The target is an ArsR family transcriptional regulator from Bacteriovoracales, possibly a single domain of it.

Target sequence: MNKVLKKAPIVAENLKLLAHEGRLKILCFLCDGEKSVSELEELTQLSQSQISQYLKKFEDKKIVRIRKDGKWSYYQICDQKMYSLIQSLHDIYCN

Starting minibinder: DDIIREIVVAIESVVRILEDPEARERLLELLERAEEEEEEEDEETRRFIRFILAAVEDFIDDD

The predicted pose of the binder on its target:
Amino acid sequence: MNKVLKKAPIVAENLKLLAHEGRLKILCFLCDGEKSVSELEELTQLSQSQISQYLKKFEDKKIVRIRKDGKWSYYQICDQKMYSLIQSLHDIYCN
Amino acid sequence: DDIIREIVVAIESVVRILEDPEARERLLELLERAEEEEEEEDEETRRFIRFILAAVEDFIDDD
Repeated sequence: MNKVLKKAPIVAENLKLLAHEGRLKILCFLCDGEKSVSELEELTQLSQSQISQYLKKFEDKKIVRIRKDGKWSYYQICDQKMYSLIQSLHDIYCN
Repeated sequence: DDIIREIVVAIESVVRILEDPEARERLLELLERAEEEEEEEDEETRRFIRFILAAVEDFIDDD
């Protein structure tokens, strides 16, 4: 419990990344496996420029990483804490 | 859609609490009381408590 008080700003900062419908959608789909921008565009119905902008933000925060395969870039969640939180939220609110 | 929006609203509420020291103290009291009380909580309160506990476990590790 005391740890909540000490780390609250860090937790709040990370939660702010999820406090947007578009950003949350992208991360939720990435929990199912790596995705290209084109796949995320189909799944989220967001524009390619919006998706690229959000992925860039996540990459800068080291939440996702890029794997390049020829011309294609695939994104996957690499932050285990963020992955676990999103899975918990899915379990809590979707079941 | 609606579920995504609901989760975003819950996240915003938790962020506001975490950024306010006074609200954080009330949150800790609520969590302690939820552990002690026998009465069932409503669904929204139960989900909120589960969310906070999940965030605490995932992001507040000592490591």

All structures and binding outcomes here are computed predictions, not measurements.

## Design 1

What does L18F+R47V+F59Y do to the starting binder, our baseline? Leu18 touches target Ala8, Val11 and Ala12; Arg47 touches target Ile92 and Tyr93; Phe59 meets target Asn14, Lys81, Met82 and Leu85.

Predicted affinity holds steady, so the baseline stays. Phe18 keeps its partners, Val47 loses Ile92, and Tyr59 hydrogen-bonds to Asn14 while trading Met82 and Leu85 for target Ile10 and Val11. Gains and losses may cancel.

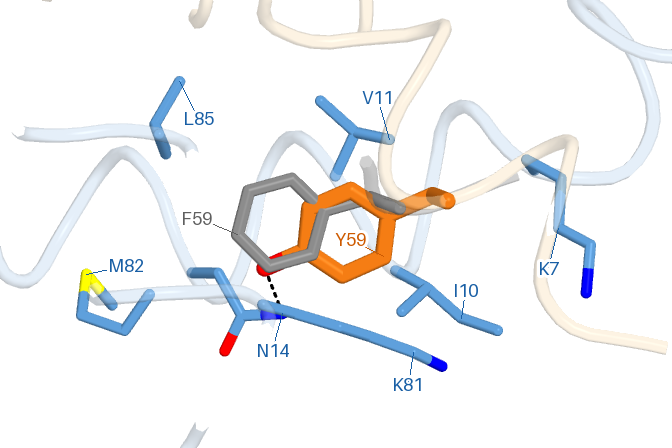
F59Y near target Asn14, Lys81 and Leu85, with the old side chain gray, the new orange and target residues blue. In every panel, a dashed line is a polar contact in that particular model; only those that persist from model to model count as bonds in the text.

## Design 2

How does V8L+R47Y+D61N fare? Val8, in the binder's first helix, rests on target Ala19, His20 and Glu21. Arg47 touches target Ile92 and Tyr93, and Asp61 has no regular partner.

This design is far less likely to bind, by the model, and is dropped. No reliable bound arrangement emerges. Larger side chains at 8 or 47 might crowd the interface, but the cause is unresolved.

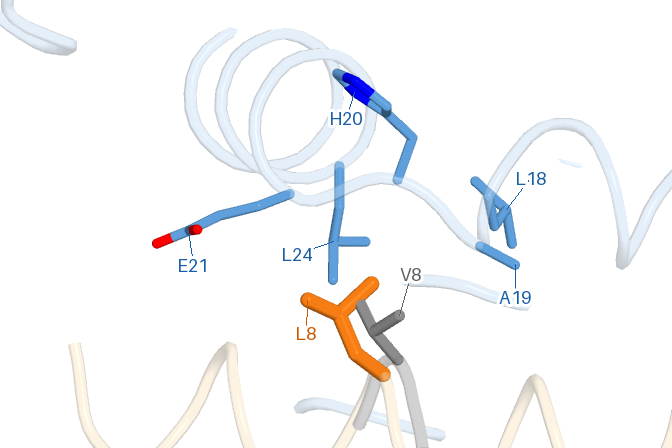
V8L beside target Ala19, His20 and Glu21.

## Design 3

What follows from D58I+I60V in the third helix? Asp58 touches target Ser84 and hydrogen-bonds to the backbone of target Leu85. Ile60 contacts target Lys3, Val4, Lys7 and Val11.

The pair is expected to enhance affinity and becomes the baseline. Ile58 lies against target Lys81, Ser84 and Leu85, while Val60 keeps only Lys3 and Val4. Replacing a charge with hydrocarbon beside Leu85 plausibly helps, though neither mutation is tested alone.

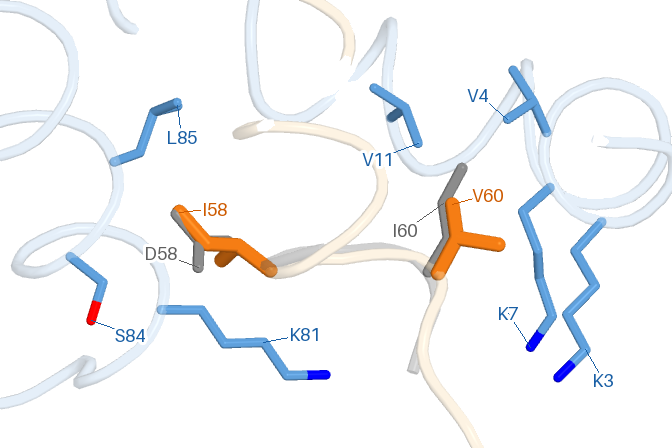
D58I and I60V with target Lys3, Val4, Lys81, Ser84 and Leu85.

## Design 4

How does L28F+E35I+F59K compare? Binder Leu28 touches target Met1, Glu35 has no consistent contact, and Phe59 meets target Asn14, Lys81 and Leu85.

A large predicted loss leaves the baseline in place. Phe28 shifts to target Val4 and Leu5, Ile35 grazes Met1, and Lys59 only brushes Lys81. Exchanging a well-packed ring for a positive charge near a target lysine is a likely contributor.

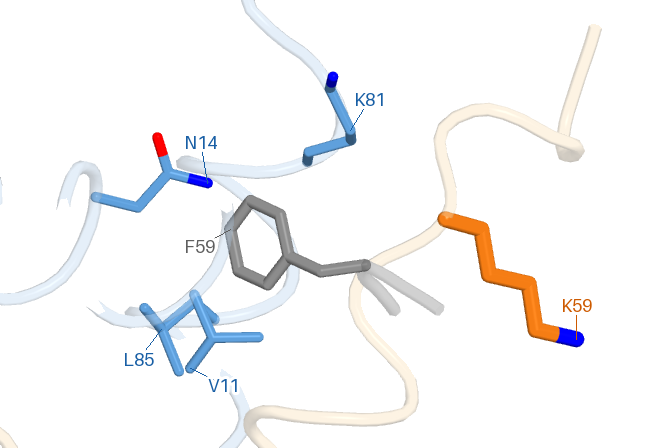
F59K near target Asn14, Lys81 and Leu85.

## Design 5

What happens with E19Q+D62S? Binder Glu19 and Asp62 form salt bridges with target Lys16 and Lys7, respectively.

Predicted binding is about the same, and neither mutation is kept. Gln19 hardly reaches Lys16, and Ser62 hydrogen-bonds to target Lys81. Both bridges seem dispensable, perhaps because water competes for such charges.

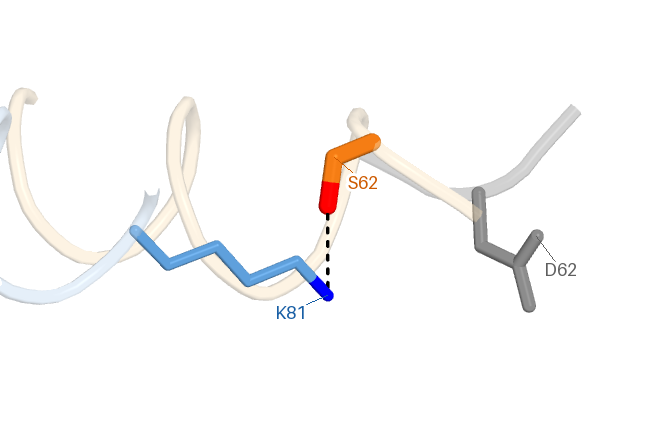
D62S near target Lys81, with the old binder overlaid on the new pose.

## Design 6

What is the effect of E12D+E19M+L31S? Binder Glu12 skims target Ala19, Glu19 pairs with target Lys16, and Leu31 covers target Met1.

The combination is predicted to bind worse and is discarded. Met19 touches target Ala12, while Asp12 and Ser31 have no lasting contacts. Since Design 5 tolerates losing the Lys16 bridge, the lost hydrophobic cover on Met1 may matter more.

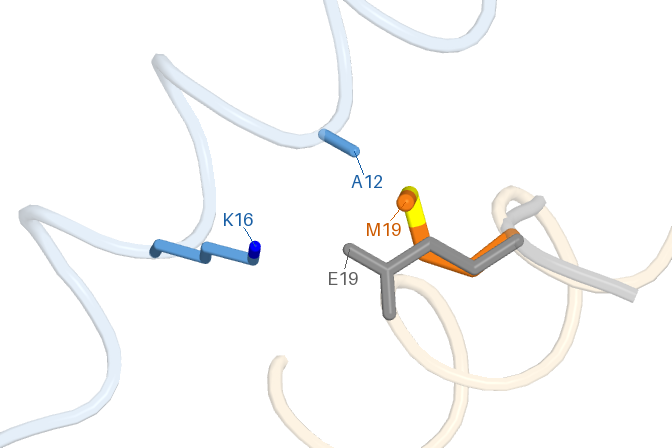
E19M beside target Ala12 and Lys16.

## Design 7

Where does L31F+V60N lead? Binder Leu31 rests on target Met1, and Val60 on target Lys3 and Val4.

Expected affinity barely moves, so the baseline stands. Phe31 still covers Met1, and Asn60 retains only Lys3. Position 31 apparently accepts another hydrophobic residue, and position 60 a polar one.

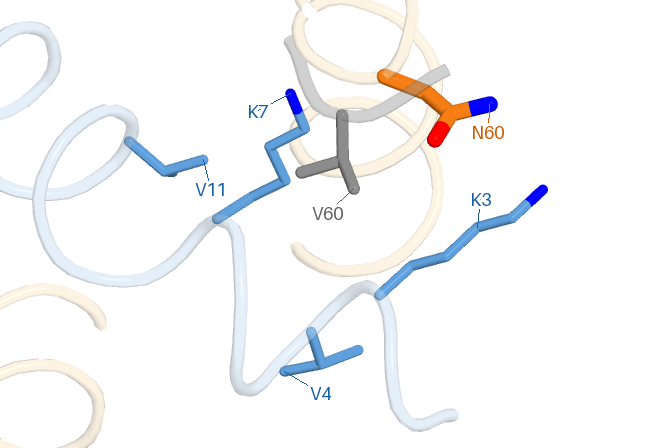
V60N near target Lys3 and Val4.

## Design 8

What comes of V56L+F59L? Binder Val56 contacts target Val4, and Phe59 contacts target Asn14, Lys81 and Leu85.

The model sees little difference, and the baseline remains. Leu56 stays on Val4, while Leu59 moves to target Val11 and Leu15. An aromatic ring seems optional at 59 when another sizeable side chain finds hydrophobic partners.

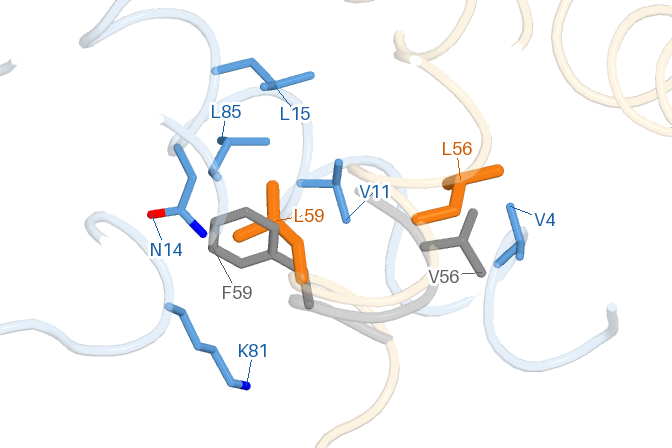
V56L and F59L among target Val4, Val11, Leu15 and Leu85.

## Design 9

How does the binder respond to R33A+I58K? Arg33 makes no stable target contact, while Ile58 lies against target Lys81, Ser84 and Leu85.

The pair is predicted to diminish binding and is set aside. Ala33 is likewise out of contact, and Lys58 keeps Ser84 and Leu85 but loses Lys81. Repulsion between the two lysines is a reasonable explanation.

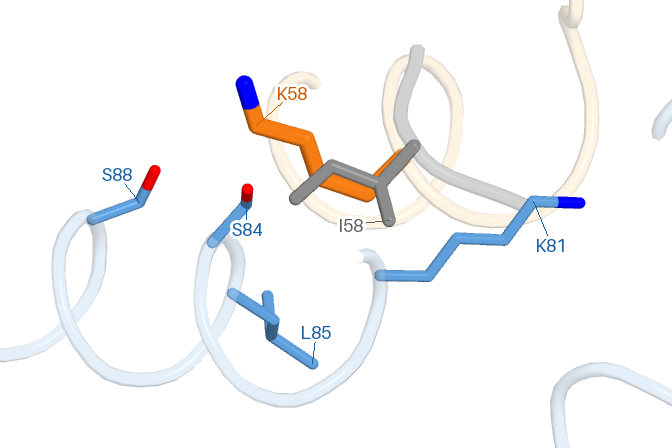
I58K beside target Lys81, Ser84 and Leu85.

## Design 10

What does R24I+D42S+F48L bring? Arg24, in the binder's second helix, touches target Leu5 and Ala8. Asp42 sits in a loop without a partner, and Phe48 grazes target Tyr93.

A predicted gain makes this the baseline. Ile24 contacts Leu5, Ser42 remains unpartnered, and Leu48 still grazes Tyr93, which binder Ala10 now touches. Isoleucine may suit the nonpolar Leu5 better than arginine, but the three contributions cannot be separated.

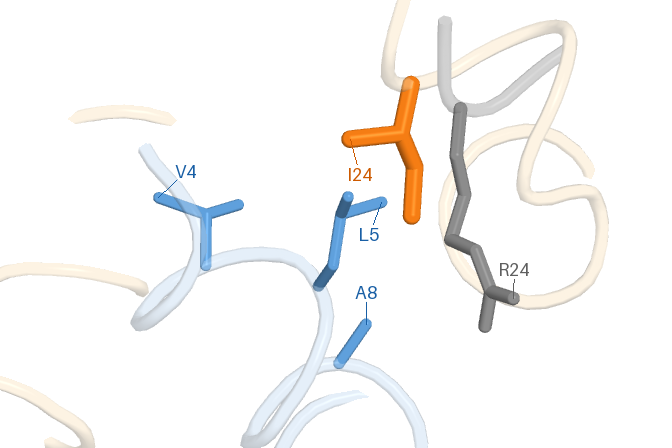
R24I near target Val4, Leu5 and Ala8.

## Design 11

How does I4R+I58R+F59V turn out? Binder Ile4 contacts target Glu21, Leu24 and Lys25. Ile58 and Phe59 share target Lys81 and Leu85, with Ile58 also on Ser84 and Phe59 on Val11 and Asn14.

These mutations are expected to reduce affinity and are not retained. Arg4 sits near the like-charged Lys25, Arg58 keeps only Ser84, and Val59 only Val11. Repulsion and thinner packing probably both contribute.

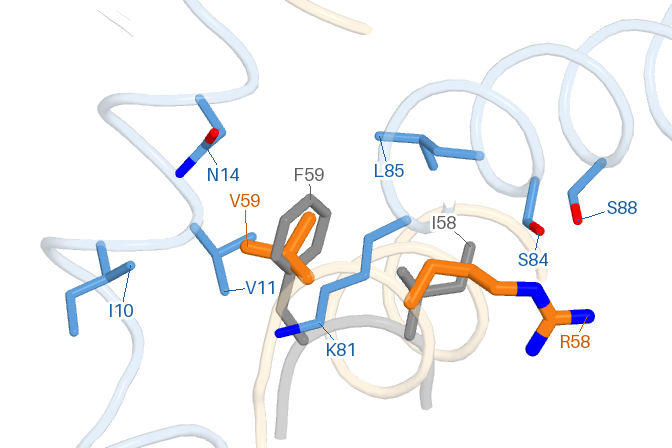
I58R and F59V with target Val11, Lys81, Ser84 and Leu85.

## Design 12

What about L48F+I58R? Binder Leu48 brushes target Tyr93, and Ile58 meets target Lys81, Ser84 and Leu85.

The design is predicted to bind worse, leaving the baseline unchanged. Phe48 also just brushes Tyr93. Arg58 hydrogen-bonds to target Ser88 but loses Lys81. Every design with a positive residue at 58 shows a predicted loss, suggesting a charge mismatch, although each carries other mutations.

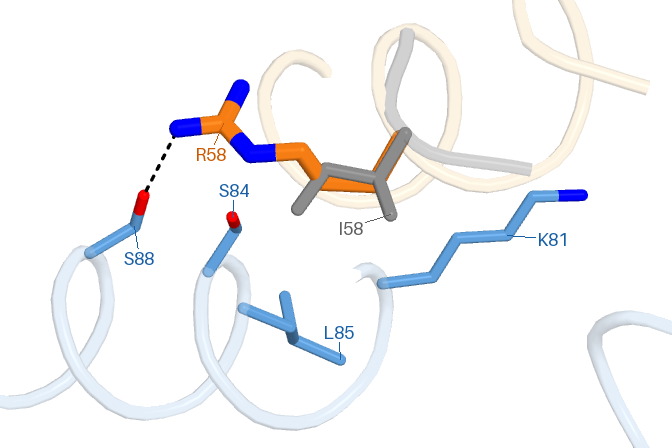
I58R near target Lys81, Leu85 and Ser88.

## Design 13

What does V15Y do alone? Binder Val15 sits against target Leu15 and Lys16.

Predicted affinity stays level, and valine is retained. Tyr15 keeps both partners and adds target Ala12 and Ala19. There seems to be room for a ring, but broader contact need not improve predicted binding.

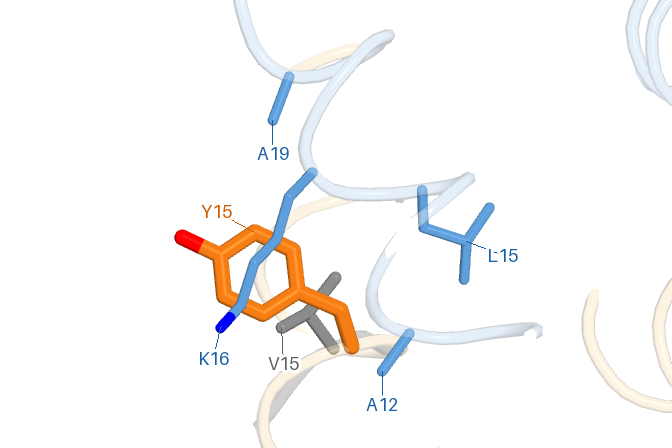
V15Y among target Ala12, Leu15, Lys16 and Ala19.

## Design 14

Does E25V matter? Binder Glu25 makes only glancing contact with target Leu5.

The prediction is essentially unchanged, as is the baseline. Val25 finds no steady partner, so this position probably lies too far out to contribute.

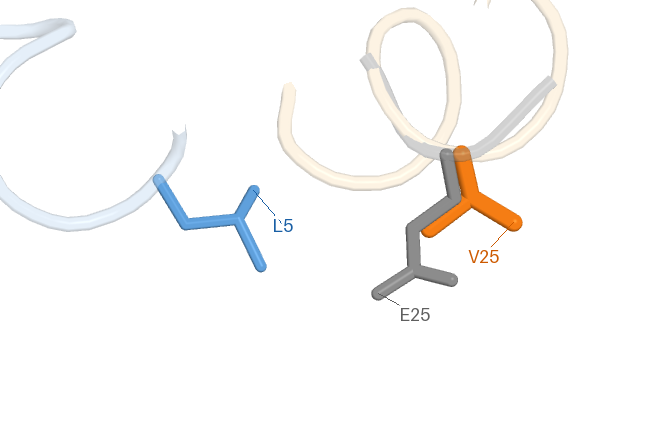
E25V near target Leu5.

## Design 15

What results from I24V+V60I? Binder Ile24 touches target Leu5, and in this baseline Val60 touches target Lys3 and Lys7.

No clear predicted gain or loss appears, and the baseline holds. Val24 keeps Leu5, while Ile60 adds target Val4 and Val11. This tolerance at 60 hints that D58I matters more in Design 3.

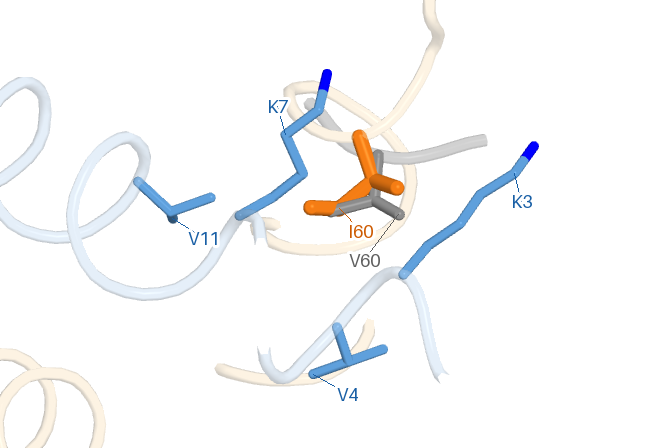
V60I with target Lys3, Val4, Lys7 and Val11.

## Design 16

How does I24F perform? Binder Ile24 has target Leu5 as its partner.

The design is about as likely to bind, by the model, so isoleucine stays. Phe24 spreads across target Val4, Leu5 and Ala8. This nonpolar patch appears indifferent to the extra bulk.

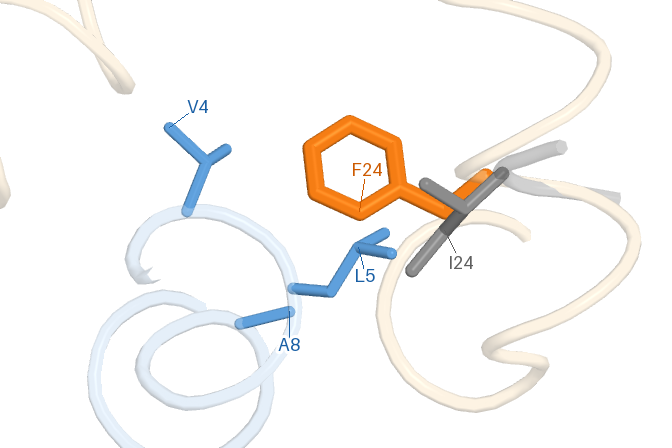
I24F beside target Val4, Leu5 and Ala8.

## Design 17

What happens with D1Y+I24M+E32Y? Binder Asp1 and Glu32 lightly touch target Lys25 and Met1, respectively, and Ile24 contacts target Leu5.

The outcome is a predicted loss, and the design is dropped. Met24 keeps Leu5, and neither tyrosine settles on the target. These small contact changes do not explain the result.

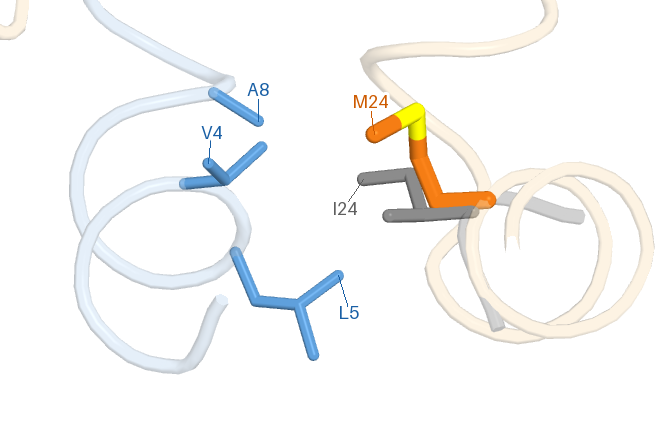
I24M near target Val4, Leu5 and Ala8.

## Design 18

What does I11L change? Ile11, in the binder's first helix, nestles against target Leu15, Leu18 and Ala19.

This single mutation is predicted to boost binding and becomes the baseline. Leu11 keeps those partners and reaches target Leu89, while binder Phe51 gains target Leu85, Ser88 and Ile92. Leucine is the same size but branches farther from the backbone, which may fit this hydrophobic surface better.

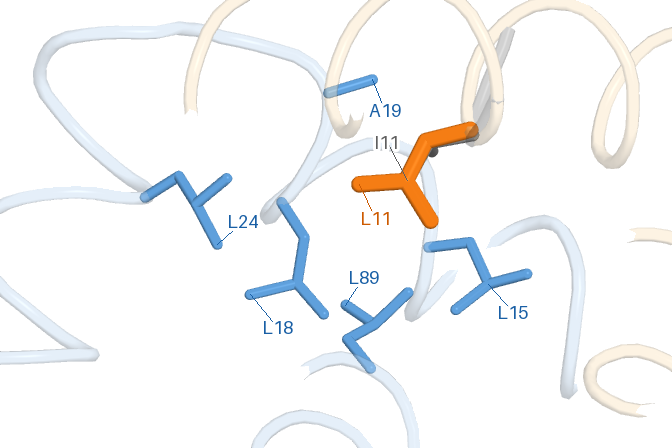
I11L among target Leu15, Leu18, Ala19 and Leu89.

## What the predictions favor

The best design carries I11L+R24I+D42S+F48L+D58I+I60V. It has a confidently modelled interface and is predicted to bind far better than the starting binder.

Final sequence: DDIIREIVVALESVVRILEDPEAIERLLELLERAEEEEEEESEETRRLIRFILAAVEIFVDDD

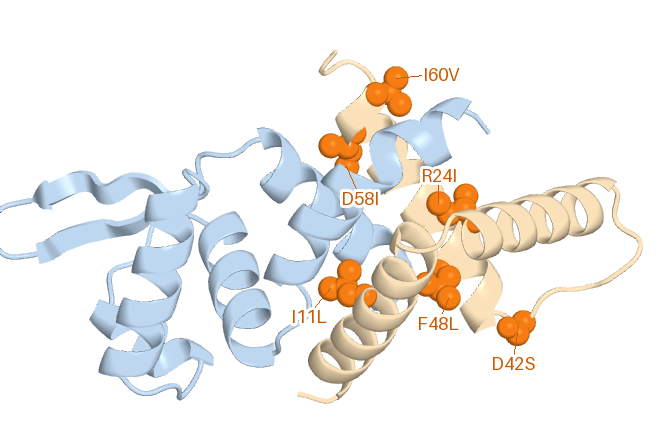
The final complex, with the target pale blue, the binder pale orange and mutated side chains as orange spheres.

The predictions favor a largely hydrophobic interface. Binder Ile4, Ile7, Val8, Leu11, Val14, Val15 and Leu18 run along target residues including Val11, Leu15, Leu18, Ala19 and Leu24, while binder Phe51 covers target Leu15, Leu85, Leu89 and Ile92. Leucine at 11 is the only predicted gain traced to one mutation.

Elsewhere on the binder, the model favors isoleucine at 58, a sizeable uncharged residue at 59 (Phe, Tyr or Leu), and nonpolar residues at 24 (Ile, Val or Phe) and probably 31. Positions 15, 25 and 60 tolerate the changes tried, and the salt bridges from 19 and 62 appear optional.

Judging from combined mutations, the predictions argue against positive charges at binder positions 4, 58 and 59, near target Lys25 and Lys81. They also suggest avoiding small residues at 31 and 59, and enlarging 8 and 47 together.